Substitutions in a minibinder against a Stappia phosphatase-family protein

The target was an endonuclease/exonuclease/phosphatase domain-containing protein from Stappia. Its site combined a loop bearing P28, F29, Y31, Q32 and M33, a helix bearing A35, Y38 and F39, and a second helical stretch running from R70 to V82. All structures and binding effects described here came from computation, and none was measured in an experiment.

Target sequence: MPRGLDFITVGFWNIEKHYKITADKSVPFGYQMSASTYFVVEQIVNWYRTYHVDVIVLAEVVDGSGAGDRFMHYLATRLNAVGYPAPAFRSGFRWSPTRSGTKSVCNFGFLWNTEVPGLQGLGERVSWYWEKDHTRPALILPTGVATIGAIHAKASRGNRKDGKQPPYNQAMKEISEAALHIGRQNRPGLLIGDMNVPFDSVPFDWKRTMAQYGWGQVPPNVAPTHVTRGLDEFKRYEGRHASVLDYAWRNPGIAQCLPENPHPGYQSWDYVDHAPIMYHVATTANELPIVILEEKKNEGQGRPVPA

Starting binder: MDYGSPDAVRLFNFLTAAVFLSEENPDNIDEVEEEVVAAFREAMAGSPLAEAYLAILKEEFELYKDYYARRR

Here is the predicted structure of the unmutated complex.
């Protein structure tokens, strides 16, 4: 029962630029990995085991002295060694082309399973989209199912001290221009990532602009997706400490865009201040993936949320 | 497992070595494992977690032996 070119599962995680595998001559065999990095690796392995994710994009991957490439390669190898059915993940890493990004905050790591139809040779087709006045270029992954635009927008809430810019204006400008760029290809399109614009706070004029381009928001199946680091589990949903910053937009070529909740629970907030997000994406209205996904969700009882 | 403990951090360093050394020596992973396990036992000497974590490290090497065998 071979897969067609009409379905793909995409994951995204802003991992907060602390996670890498470091060359370190002071440890046996010359490499070290922090507990936080190991945690992230094992969660990503669980995404494949649970949801059979096909494409994974990570934001804020650090690349000092090759650390980012090393981390992405480790992930691909780990997935390939432990995955069932056996996957064939490849890894890539891209530095931001923007001149204002002198630090590695505007980088993406990415993984794709070459056993999936439409993903062969993806790494050679990956490109950046940006204009001269953009601060956060979008990563464009043109799969055989849909073109994915990965977003890590700059926080642009307006300076409350100055009040000089409308809230979220620069982020929405860049997101909308990425949507137009993808739309010119006349193919199914997904924008996924850290939008840095709360899901419920997209200004009306920008929602209207996106709708005129044919794009609509898709909420994640996890909320919040961002918390203030260091808060205990009882405070993480309080007002200004929590928001839904990570989500997707889709164009009309995507008939179904179904969120999963890959978040491992409250303990992850000790390690990463963003939750991962994941979407099953179909270009047809066929119901087969939905039936399978519902069976997977019901495998065990829901875990209790600790008091 | 307490991921932040000194013993867990040592394990993570050796798990990292297992990946990269196996990739560099795909035809000789048994020899790599012998060297890495010996270093691990020395680093963990006196720890009550040494045997449990060694089991994890050995399982990791079995994964890479199987993985690289499939690719031949």
């Amino acid at each position: 029962m071979p897969r067609g070119l009409d379905f793909i599962t995409v994951g995204f995680w802003n991992i907060e630029k602390h996670y890498k595998i470091t060359a370190d001559k002071s440890v046996p065999f010359g490499y070290q990995m922090s507990a936080s990095t190991y945690f992230v690796v094992e969660q990503i392995v669980n995404w494949y085991r649970t949801y059979h994710v096909d494409v994974i994009v990570l934001a804020e991957v650090v690349d000092g002295s090759g650390a980012g490439d090393r981390f992405m390669h480790y992930l691909a190898t780990r997935l390939n060694a432990v995955g069932y059915p056996a996957p064939a993940f490849r890894s890539g890493f891209r530095w931001s082309p923007t001149r204002s990004g002198t630090k590695s905050v505007c980088n993406f790591g990415f993984l794709w399973n070459t056993e999936v139809p439409g993903l062969q040779g993806l790494g050679e087709r990956v490109s950046w989209y940006w204009e001269k006045d953009h601060t956060r270029p979008a990563l464009i992954l043109p799969t055989g199912v849909a073109t994915i635009g990965a977003i890590h927008a700059k926080a642009s809430r307006g300076n409350r001290k100055d009040g000089k810019q409308p809230p979220y204006n620069q982020a929405m400008k860049e997101i909308s221009e990425a949507a137009l760029h993808i739309g010119r290809q006349n193919r199914p399109g997904l924008l996924i990532g850290d939008m840095n614009v709360p899901f419920d706070s997209v200004p009306f004029d920008w929602k209207r602009t996106m709708a005129q381009y044919g794009w609509g928001q898709v909420p994640p199946n996890v909320a919040p997706t961002h918390v203030t680091r260091g808060l205990d589990e009882f405070k993480r949903y309080e007002g200004r400490h929590a928001s839904v910053l990570d989500y997707a937009w889709r164009n009309p070529g995507i008939a179904q865009c179904l969120p999963e909740n890959p978040h491992p629970g409250y303990q992850s907030w000790d390690y990463v201040d963003h939750a991962p997000i994941m979407y099953h994406v179909a270009t047809t209205a066929n119901e087969l993936p939905i039936v399978i996904l519902e069976e997977k969700k019901n495998e065990g009882q829901g875990r209790p949320v600790p008091a | 497992m307490d991921y932040g403990s000194p013993d867990a951090v040592r394990l993570f360093n050796f798990l990292t070595a297992a990946v990269f050394l196996s990739e560099e020596n795909p035809d000789n992973i048994d020899e790599v494992e012998e060297e890495v396990v010996a270093a691990f036992r020395e680093a963990m000497a006196g720890s009550p977690l040494a045997e449990a974590y060694l089991a994890i490290l050995k399982e990791e090497f079995e994964l890479y032996k199987d993985y690289y065998a499939r690719r031949r």

The binder had 72 residues and three helices. Its first helix lay across the site, its second met target F29, and its third ran beside target R78 to V82. Each round altered the incumbent, the best design up to that point, and was judged against it. Substitutions always refer to the binder.

Round 1 tried A39->G/E60->Y/L63->M/R70->F, which basically pushed predicted binding downward. In the incumbent, A39 touched target F29, E60 formed a salt bridge with target R78, L63 rested against target V82, and binder R70 hydrogen-bonded to the backbone of target N80. The variant could not be placed reliably, so its contacts were unknown and no single substitution could be blamed.

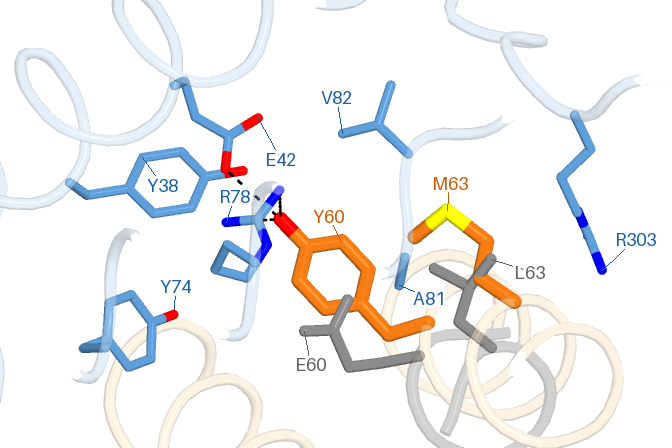
E60->Y and L63->M near target Y38, R78 and V82, with old side chains in gray, new ones in orange and target residues in blue. The close-ups each come from a single predicted structure, whose polar contacts are dashed; the text follows the consensus of the predictions, so the two can differ.

Round 2 was F12->L/L15->Q/A17->D/R70->K, and the computed call was far worse. F12 had lain against target A35 and Y38, L15 against Y38, and A17 against F29. Again there was no trustworthy complex to inspect. Putting an amide and a carboxylate against aromatic rings could well have been costly, but the smaller residue at 12 and the lysine at 70 came with them.

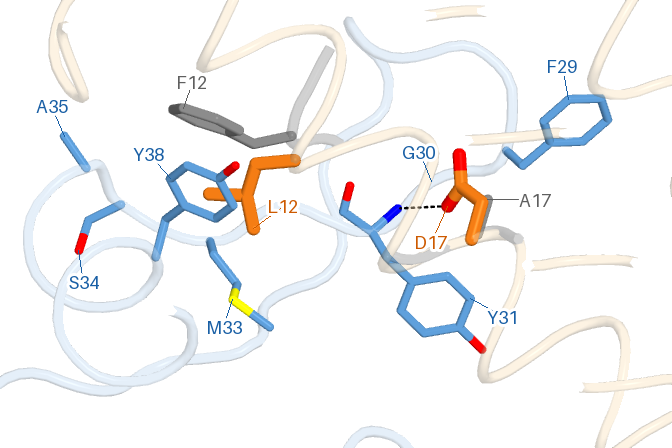
F12->L and A17->D with target F29, M33, A35 and Y38.

With R70->K alone, in round 3, the modelled complex seemed more loosely bound. The arginine, on the third helix, had donated a hydrogen bond to the backbone of target N80, whereas lysine found no lasting partner. The positive charge was retained, so the reach and geometry of the guanidinium group were probably what mattered.

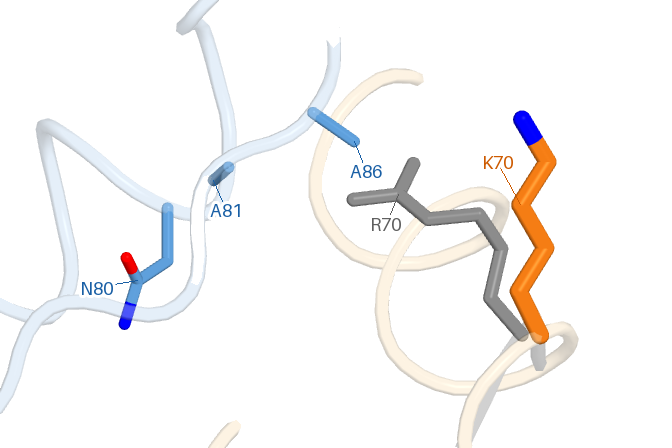
R70->K beside target N80, A81 and A86.

In round 4, T16->V nudged the first helix toward a more hydrophobic makeup and pushed predicted binding upward. Threonine had touched target I21 and Y31, while valine settled against M33. The two are nearly the same shape, and trading a hydroxyl for a methyl presumably suited these largely nonpolar surroundings. This variant became the incumbent.

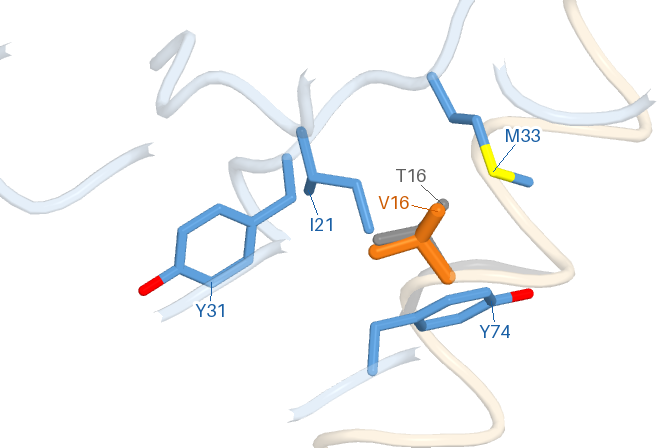
T16->V among target I21, Y31, M33 and Y74.

For Y3->P, in round 5, the predicted call was no real difference. The tyrosine, in the binder's N-terminal loop, had leaned on target Y38 and F39, and proline only grazed A35 and Y271. Those aromatic contacts apparently contributed little, or proline's stiffening of the loop compensated. The incumbent kept Y3.

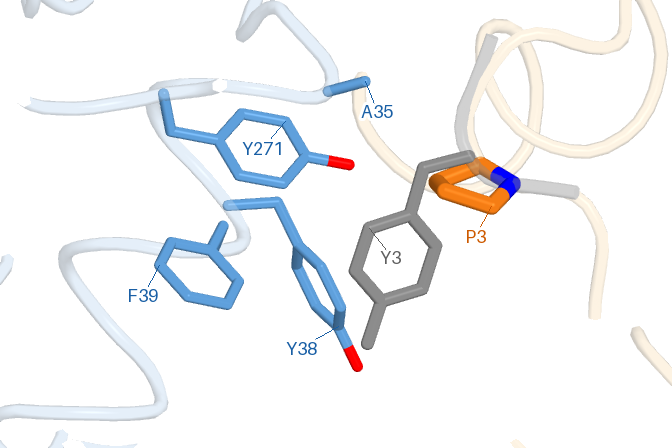
Y3->P near target A35, Y38, F39 and Y271.

With R70->F, in round 6, the computed complex looked less tightly bound. Phenylalanine has no side-chain donor for the backbone of target N80, and it made no persistent contact in exchange. Like the lysine result, this pointed to the arginine's hydrogen bond as worth keeping.

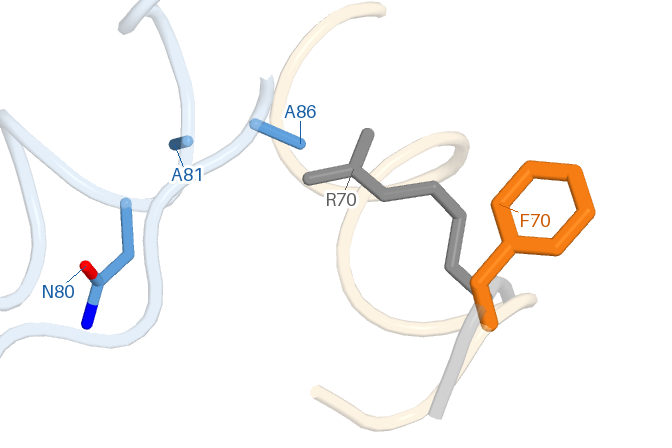
R70->F beside target N80, A81 and A86.

Round 7 tried V19->A, which basically raised predicted binding. Valine, on the first helix, had touched target Y74 and T77. Alanine kept only Y74, but binder V16 now reached target I21. The smaller side chain may have let the helix seat more comfortably, and alanine also favors helix formation more than valine does. A19 joined V16 in the incumbent.

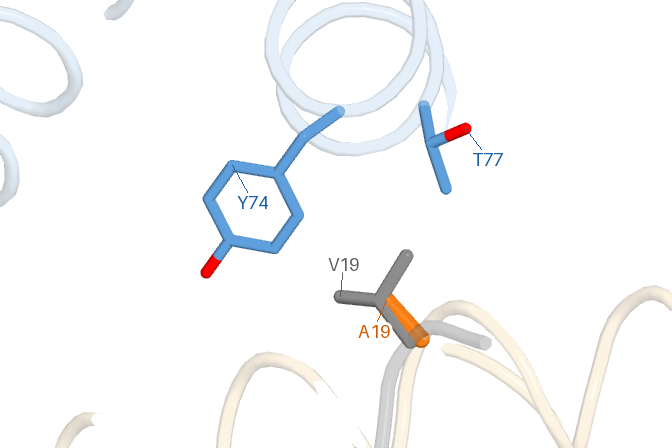
V19->A facing target Y74 and T77.

Round 8 combined F12->L/F20->L/L21->R/E60->R, and the modelled verdict was much worse. F12 had contacted target M33, A35 and Y38, F20 had contacted target Y31, R70 and Y74, and L21 had contacted F29. No dependable binding arrangement emerged. Removing two rings, charging a nonpolar contact and turning the salt bridge to target R78 into a like-charge pair were all plausible causes.

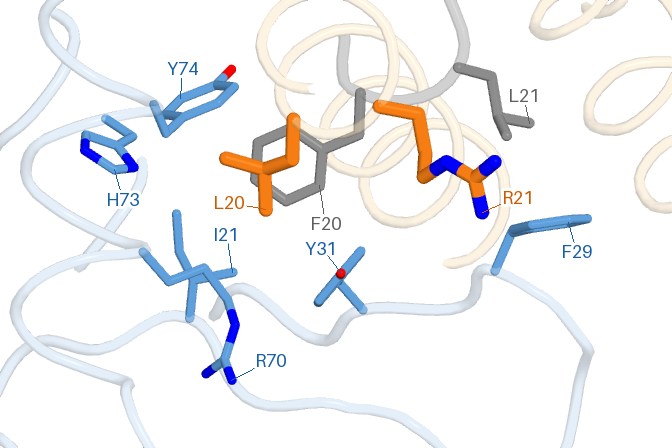
F20->L and L21->R with target F29, Y31, R70 and Y74.

With S5->G/E23->D/V36->I/A69->G, in round 9, the predicted complex seemed looser. E23 had both hydrogen-bonded to target H73 and lain against it, and the shorter aspartate kept only the bond. I36 touched target F29 as valine had, binder V16 picked up target Y74, and positions 5 and 69 stayed clear of the target. The reduced contact with H73 or a helix-weakening glycine at 69 might have been responsible.

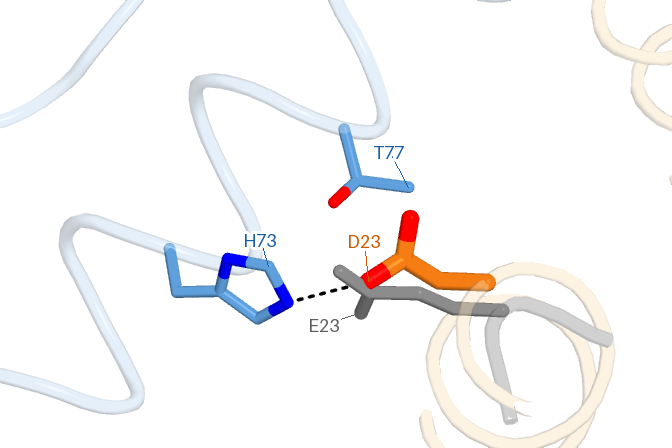
E23->D beside target H73 and T77.

In round 10, E60->Y on its own drove predicted binding down. Tyrosine still hydrogen-bonded to target R78 and also lay along it, but the glutamate's salt bridge was gone. A neutral ring was apparently a poor exchange for a complementary charge.

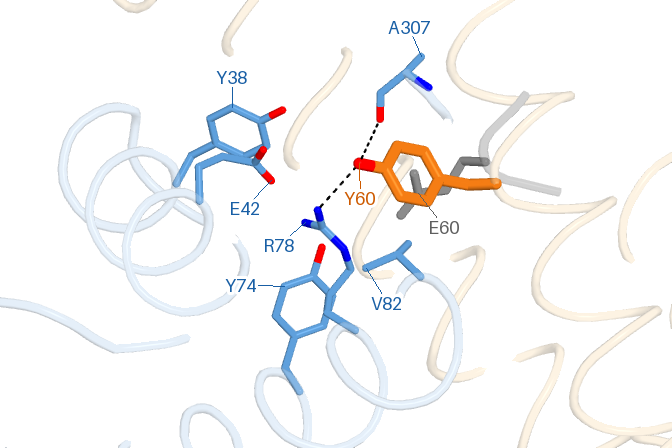
E60->Y near target Y38, E42, Y74 and R78.

For round 11, R10->I/E42->K/L49->K/A52->E, the computed call was better. None of these positions, spread over all three helices, held a contact with the target before or after. Elsewhere, binder Y3 regained a contact with target F39 that had lapsed along the way, and E60 added side-chain packing to its salt bridge with R78. An indirect effect on the binder's fold or surface charge was possible, but the contacts did not clearly explain the gain. All four substitutions were carried forward.

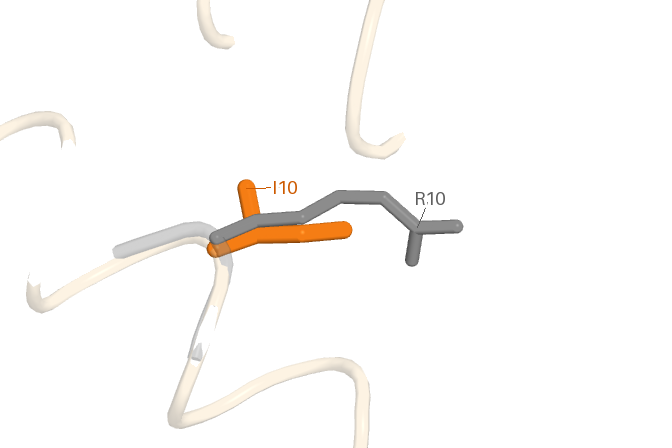
R10->I, with no target residue near enough to be drawn.

With V16->A/A19->H/S22->A/K49->E, in round 12, the modelled complex appeared less firmly bound. V16 had spanned target I21, M33 and Y74, and alanine retained only M33. H19 reached beyond Y74 to T77 and R78, while positions 22 and 49 remained out of contact. Binder F20 gained target I21, but N13 lost V27 and E60 no longer lay snugly against R78. The result was consistent with 16 needing nonpolar bulk and 19 having little room, though neither substitution was isolated.

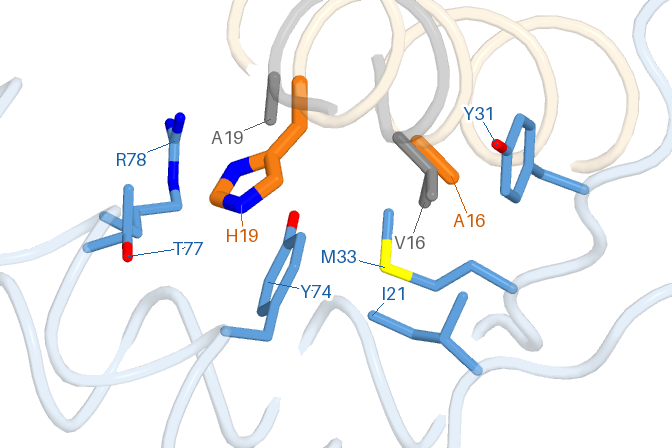
V16->A and A19->H with target I21, M33, Y74, T77 and R78.

Round 13 tried Y3->F/A17->G/E23->D/Y67->R, which sent predicted binding sharply downward. F3 kept target Y38 but lost F39, G17 scarcely reached F29, and D23 again held only the hydrogen bond to H73. R67 stayed against target N80 and hydrogen-bonded to the backbones of N80 and P87, but gave up the tyrosine's contact with A81. Binder F20 gained target H73, while E35, E60 and L63 lost their packing against F29, R78 and V82, respectively. The new hydrogen bonds seemingly could not offset such widespread loosening.

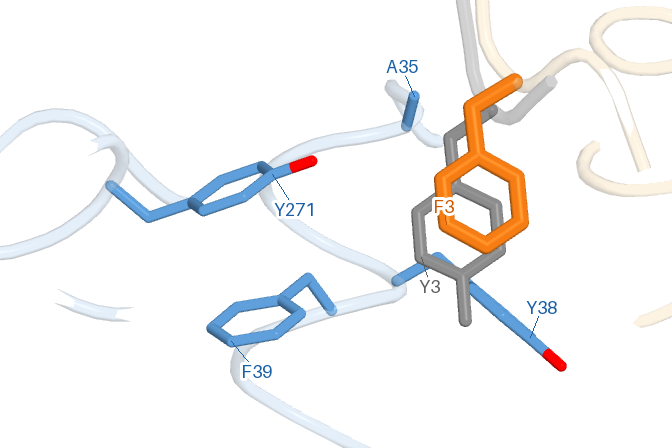
Y3->F near target A35, Y38, F39 and Y271.

Round 14 was A19->M/L21->T/E23->D/E60->P, and the predicted call was far worse. These positions had engaged target Y74, F29, H73 and R78, respectively, and the variant yielded no reliable complex. Proline removed the charge at 60 and probably disturbed the third helix, but bulk at 19, polarity at 21 or the shorter acid at 23 could also have contributed.

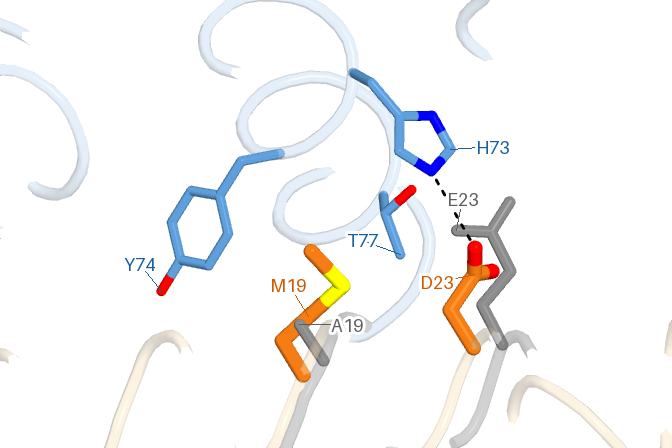
A19->M and E23->D beside target H73, Y74 and T77.

The best design was therefore the one from round 11, carrying R10->I/T16->V/V19->A/E42->K/L49->K/A52->E. It was predicted to bind far better than the start, with a confidently modelled interface.

Final binder: MDYGSPDAVILFNFLVAAAFLSEENPDNIDEVEEEVVAAFRKAMAGSPKAEEYLAILKEEFELYKDYYARRR

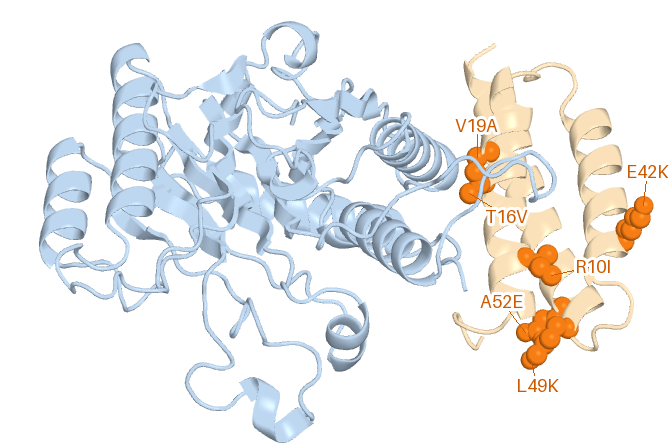
The final complex, with the target in pale blue, the binder in pale orange and side chains that differ from the start as orange spheres.

For this target, the predictions favored a largely nonpolar first helix, with valine at 16 against target I21, M33 and Y74 and a small alanine at 19 facing Y74. Around these, binder F12 and L15 covered target Y38, F20 met Y31, R70 and Y74, and F14, A17, L21, E35, V36 and A39 surrounded F29. Binder N13 hydrogen-bonded to the backbone of target M33, and L63, Y64 and Y67 covered target N80 to V82. These surrounding residues were changed only in groups or not at all, so their individual importance remained uncertain.

Among polar contacts, the predictions preferred glutamate at 60 opposite target R78, arginine at 70, which bonded to the N80 backbone in the starting design, and, more tentatively, glutamate at 23 against H73. Position 3 tolerated proline. The things to avoid were loss of the charge at 60 and replacement of binder R70 and, judging only from combined substitutions, polar side chains beside target F29, smaller residues at 12, 16 and 20, bulk at 19, and glycine or proline within the helices.